# Binder design against a Nocardia condensation domain-containing protein

Target sequence: MSSLATDRVDCNSSGLAGHPSARDLSERLVDRLFDLSPAQTALWYAQRIRPDVPLTIAQYVEIRGDLDVGRLLYAVERCGAENQSAYLRVLEVDGTPKQVVDSGRRPGWGRLDLRDQPDPRAAAMRWMSEHAASPIDIENDPLVTNIILRVGDREHFWYARAHHILIDGYAAMTGVARTAEIYT

Starting minibinder: DDDDEELILAVVLLAAAFLDLDDDEVEDLIEKLRAAAESDDDFDIEATNDSGNSVRVYMSPFKMANPKR

This is the structural model for those sequences.
Amino acid sequence: MSSLATDRVDCNSSGLAGHPSARDLSERLVDRLFDLSPAQTALWYAQRIRPDVPLTIAQYVEIRGDLDVGRLLYAVERCGAENQSAYLRVLEVDGTPKQVVDSGRRPGWGRLDLRDQPDPRAAAMRWMSEHAASPIDIENDPLVTNIILRVGDREHFWYARAHHILIDGYAAMTGVARTAEIYT
Amino acid sequence: DDDDEELILAVVLLAAAFLDLDDDEVEDLIEKLRAAAESDDDFDIEATNDSGNSVRVYMSPFKMANPKR
């Protein structure tokens, strides 16, 4: 039973009715579509074969102290713009997977305040475990997600999940490092 | 391992951003991080300053369950 699904996440995503489709993106960015690498192609097929098993990397950082969540999320957004992975989309065009950097895409970040829960830390741990295991739609979901979970006045988790098709764990760690630099 | 060094860098930068650590504390943190990276145990490292602020990084089921391609 999931009482802490993403329906409580306060994020900057638009509604599905307003979300650009693969066709809309193709019309805007036709000259910028490019092929997947052989490794990315294998991951694309593997994810389609097993849609209930997300091929993702997920991690968290627990922060105790005064955290400026707005500044952290700004740093997350700036880091994503710098490495462009936050805006990468993978699309099927005429049966062939393609990728493109779509800077007009919504970023995959948000915040979730869990202080109203009986055990906010346990609720955050459950939420992160459930999200890490949850299915991902490569074409329509953000391939990189960053969620700041508040579990106390001075206690937060910074959760991040990235699909393997973007990059290996190296880029995820580089993103965390760069975000911390920008936050300073 | 390159992934381990990037995680170590990330934790050090987070600690610097949030904890106002001195040079000795940073060196101690780096040693702890390297020892954890060489262990078969989960990577679970916490840095805390004198004011009780802390940064804890946990990576085990996520990193080990989703190997690089």

All structures and outcomes here are model predictions, and none was tested by experiment.

## Helix 1, strand 2 and the neighboring loop

The L9R+L14R variant was predicted to bind less strongly than the starting design. In the binder's helix 1, Leu9 had rested on target Ala177, and Leu14 against target Val61, Trp158, Val176 and Ala180. With both arginines, no reliable binding arrangement emerged. Charge presumably suited this nonpolar surface poorly, although neither replacement was tried alone.

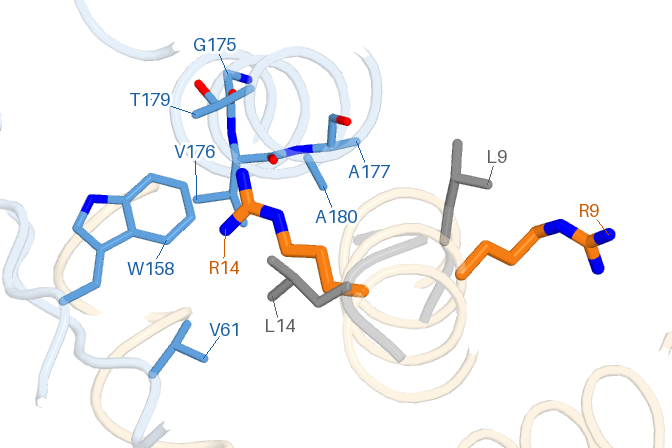
L9R+L14R laid onto the earlier pose near target Val61, Trp158, Val176, Ala177 and Ala180, with old side chains gray, new ones orange and target residues blue. Dashes in these pictures mark polar contacts in a single prediction; a bond that most other predictions lack is treated as absent in the text.

In this model, F62L appeared to leave the binder no better or worse at binding. Phe62, in a binder loop, had no consistent partner, and leucine only grazed target Ala132, so little seemed at stake. The starting design was kept.

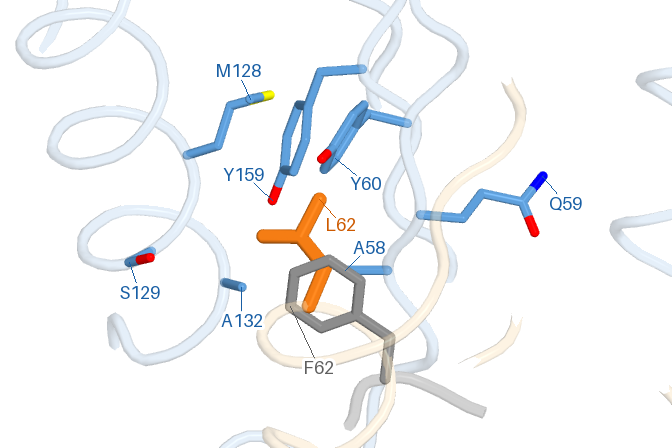
F62L with target Tyr60, Met128 and Ala132.

One would have expected A10I+S54V to bind more weakly than the starting design. Binder Ala10 had sat against target Val176 and Ala177, while Ser54, in the binder's strand 2, formed hydrogen bonds with target Arg64, including one between backbones. The variant could not be placed with confidence. Either crowding by isoleucine or loss of the serine hydroxyl might have been responsible.

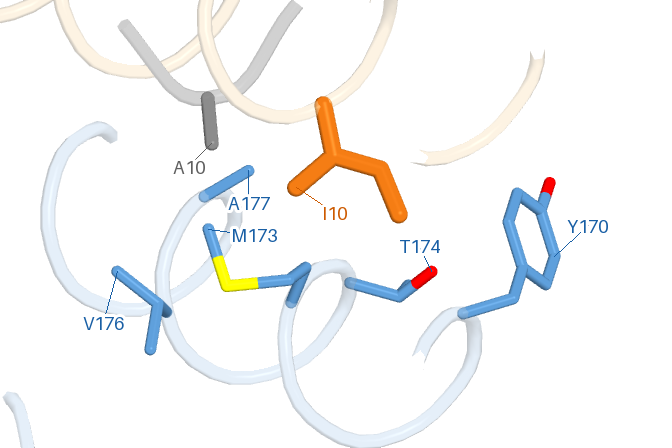
A10I with target Met173, Val176 and Ala177.

## Strand 2 and the end of helix 1

Given R56I, the binder was predicted to bind worse. Binder Arg56 had held target Glu62 through both a backbone hydrogen bond and a salt bridge, despite lying near the positive target Arg121. Isoleucine left the binding position uncertain, suggesting that the salt bridge outweighed that repulsion.

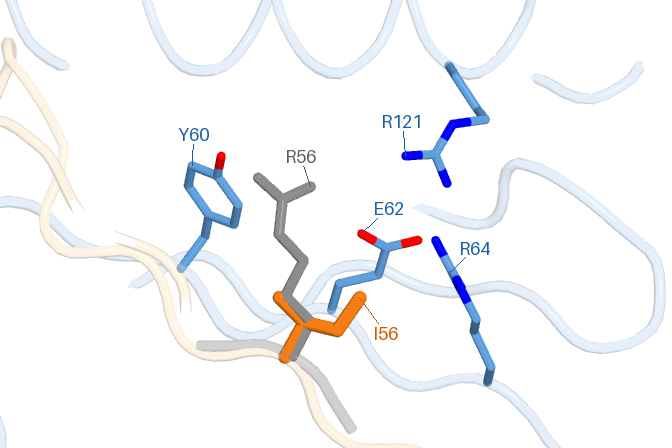
R56I with target Tyr60, Glu62, Arg64 and Arg121.

The F18E variant was computed to bind less strongly. Phe18, on the binder's helix 1, had nestled against target Ile63, Leu67 and Tyr183, and no convincing complex was found without it. Burying a carboxylate among such side chains costs hydration energy, a likely reason for the decline.

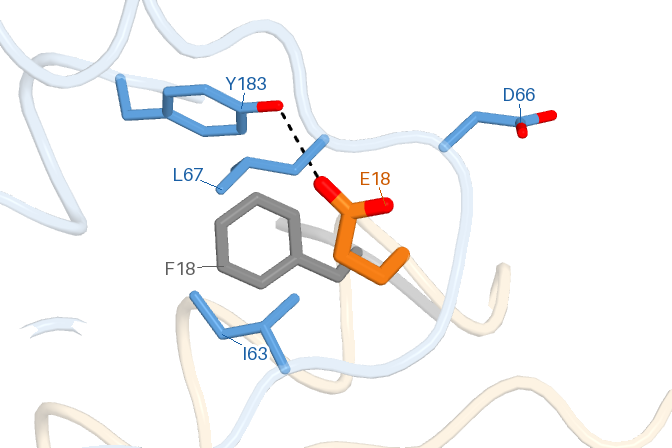
F18E with target Ile63, Leu67 and Tyr183.

In the model, R56E appeared to make binding worse. Glutamate might have attracted target Arg121, but it also put a negative charge where the binder had paired with target Glu62. No dependable pose resulted, again pointing to the value of that salt bridge. The starting design remained the best so far.

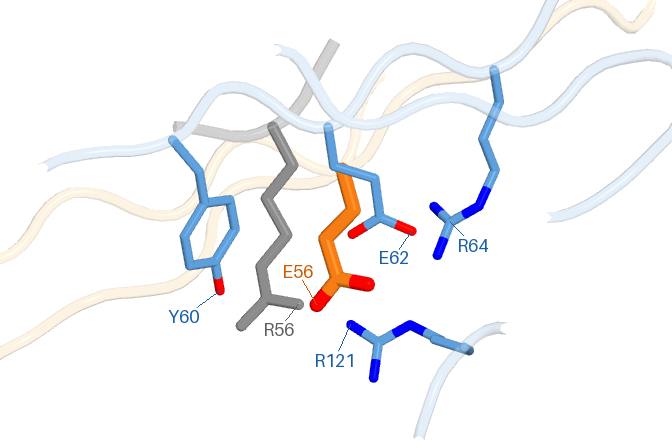
R56E laid onto the earlier pose near target Glu62 and Arg121.

## Around the target's Ala180 and Glu181

One would have expected L13R to bind far more tightly than the starting design. Binder Leu13 had leaned on target Ala177 and Glu181. Arginine kept the Ala177 contact and added a salt bridge to Glu181, as suits a long nonpolar stem with a charged tip. The binder also shifted, bringing its Val11 onto target Met173 and its Phe18 onto target Trp158 and Ala180, which may have contributed. This became the best design so far.

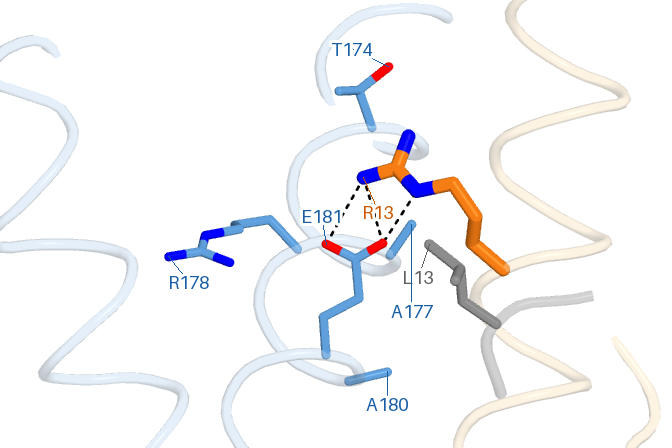
L13R with target Ala177, Arg178 and Glu181.

With R13E, that binder was predicted to bind far worse. The salt bridge gave way to two neighboring negative charges, binder Glu13 and target Glu181, and binder Phe18 lost touch with target Trp158. Repulsion was the plausible cause, and Arg13 stayed.

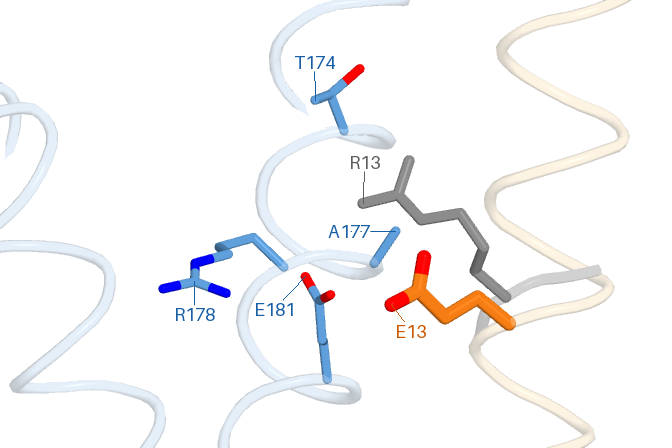
R13E with target Ala177, Arg178 and Glu181.

The E6Q+A17R variant was predicted to bind much less strongly than the L13R design. Binder Glu6 had no lasting contact by this stage, whereas binder Ala17 lay against target Ala180. The pair yielded no trustworthy complex. Arginine may have been too large for the space alanine occupied, though the effects were not separated.

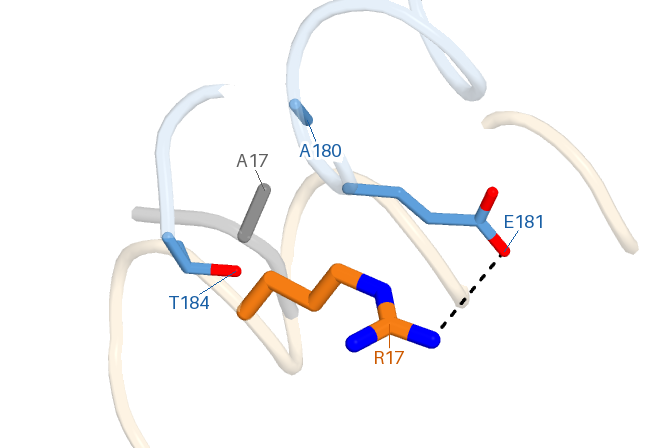
A17R with target Ala180, Glu181 and Thr184.

## Strand 2 and the middle of helix 1

In the model, R56Y appeared to leave the binder far worse at binding than the best design so far. Tyrosine can form hydrogen bonds but could not replace the salt bridge to target Glu62, and the binder's placement became uncertain. As with isoleucine and glutamate, the missing positive charge offered the simplest explanation.

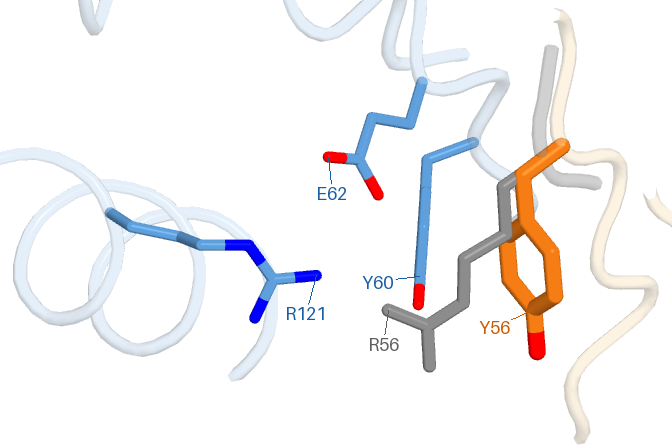
R56Y with target Tyr60, Glu62 and Arg121.

One would have expected A10D+L14V to bind more tightly than the L13R design. Binder Ala10 had by then been touching target Met173; aspartate instead formed a hydrogen bond with target Thr174 and lay against Ala177. Binder Val14, smaller than leucine but still nonpolar, kept target Val61 and Val176 and added Ala177.

The binder moved again, setting its Phe43, Arg56 and Met59 against target Met173, Tyr60 and Ile57, respectively. Its Arg13 lost both target Ala177 and the Glu181 salt bridge, so the new fit apparently more than compensated. Neither replacement could be credited alone, and both were carried forward.

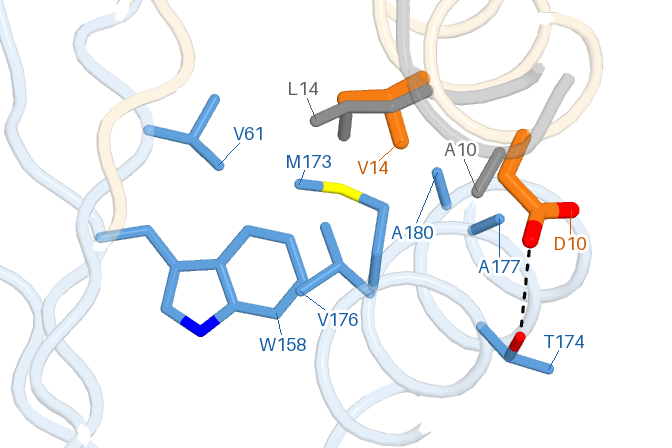
A10D+L14V with target Val61, Thr174, Val176 and Ala177.

Given S54T, the new best design was expected to bind worse. Threonine preserved the backbone hydrogen bond to target Arg64 and also pressed against that residue, while binder Arg13 regained target Ala177 and Glu181. However, binder Phe43, Arg56 and Met59 lost their packing with target Met173, Tyr60 and Gly169, respectively. The extra methyl group may have disturbed the strand's seating, so serine stayed.

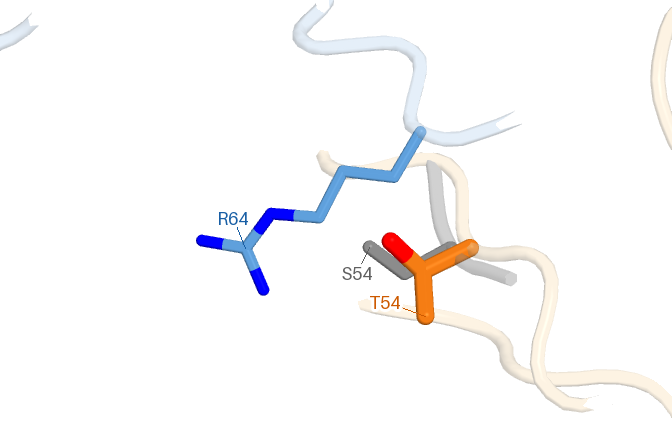
S54T with target Arg64.

The D10V variant was computed to bind far less strongly. Valine's side chain could not reproduce binder Asp10's hydrogen bond to target Thr174, and no credible pose remained. Since alanine had been tolerated here and isoleucine had appeared in a design predicted to be weaker, nonpolar branching close to the backbone may also have mattered. Asp10 was retained.

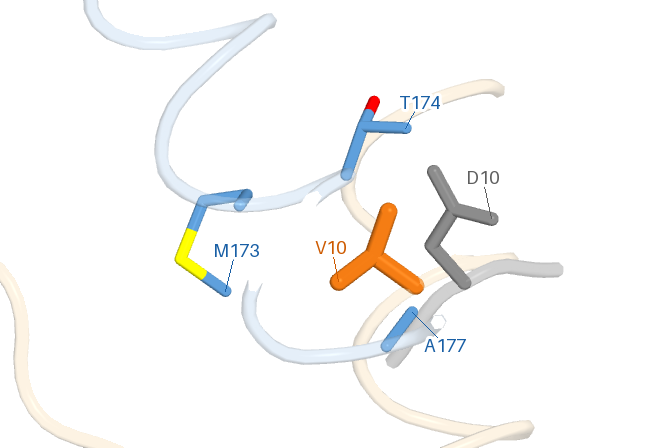
D10V with target Met173, Thr174 and Ala177.

## The C-terminal loop and other interface edges

In the model, D4E+P67F appeared to leave binding about the same. Binder Asp4 had formed a hydrogen bond with target Tyr170, which the longer glutamate only brushed. Binder Pro67 had made a backbone hydrogen bond to target Ser37 and rested on His164, Ile165 and Ile167; phenylalanine found no stable partner. Binder Phe43 also left target Met173, and binder Met59 left target Ala172. The contacts did not explain why these losses cost so little. Neither replacement was kept.

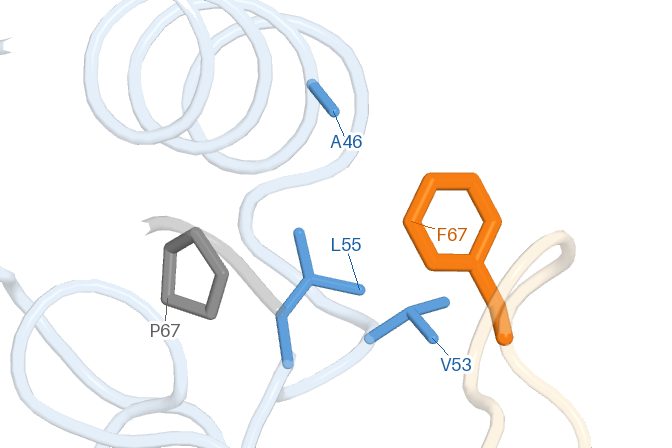
P67F, with the old binder laid onto the new pose, near target Ala46, Val53 and Leu55.

One would have expected S54T+P67F to bind more weakly than the best design so far. Binder Thr54 kept its backbone bond to target Arg64, while binder Phe67 traded proline's partners for target Ala58, Gln59, Tyr60, Met128 and Tyr159. In the shifted pose, binder Arg13 recovered target Ala177 and Glu181, but the contacts gained by binder Phe43, Arg56 and Met59 with A10D+L14V disappeared. This resembled S54T alone, suggesting that the new aromatic packing did not offset threonine's cost.

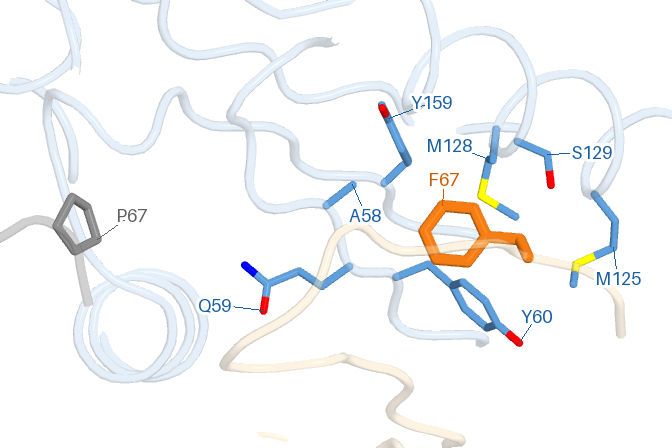
P67F, with the old binder laid onto the new pose, near target Ala58, Gln59, Tyr60, Met128 and Tyr159.

## What the target wants from a binder

The best design overall carried A10D+L13R+L14V. It had a confidently modelled interface and was predicted to bind far better than the start.

Final sequence: DDDDEELILDVVRVAAAFLDLDDDEVEDLIEKLRAAAESDDDFDIEATNDSGNSVRVYMSPFKMANPKR

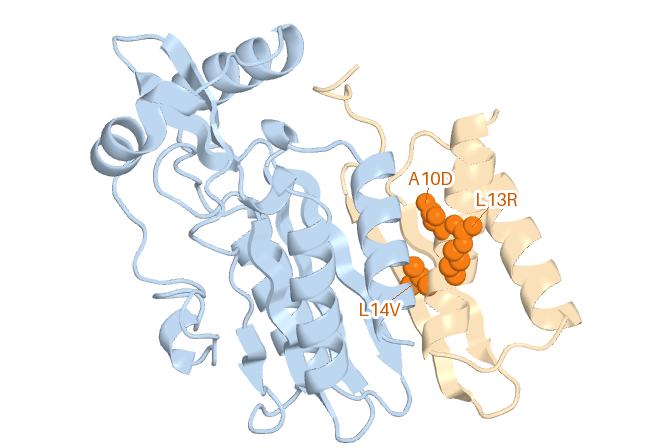
The final complex, with the target pale blue, the binder pale orange and side chains that differ from the start as orange spheres.

Along the binder's helix, the predictions favored Asp10 beside target Thr174, nonpolar Val14 against target Val61, Val176 and Ala177, and Phe18 against target Ile63, Leu67 and Tyr183. Small Ala17 seemed suited to target Ala180. Arginine was preferred at binder position 13, although its salt bridge to target Glu181 was absent from the final pose.

Along the binder's strand, they favored Ser54 opposite target Arg64 and positive Arg56 opposite target Glu62. Backbone pairing continued through binder Tyr58 and Ser60, while binder Leu7, Val11, Phe43, Val57 and Met59 surrounded target Met173. The loop seemed more tolerant at positions 62 and 67.

The predictions argued against negative charge at binder positions 13, 18 and 56, against giving up Arg56, and against valine at 10 or threonine at 54. Arginine at 9, 14 or 17 was also suspect, though seen only in combinations.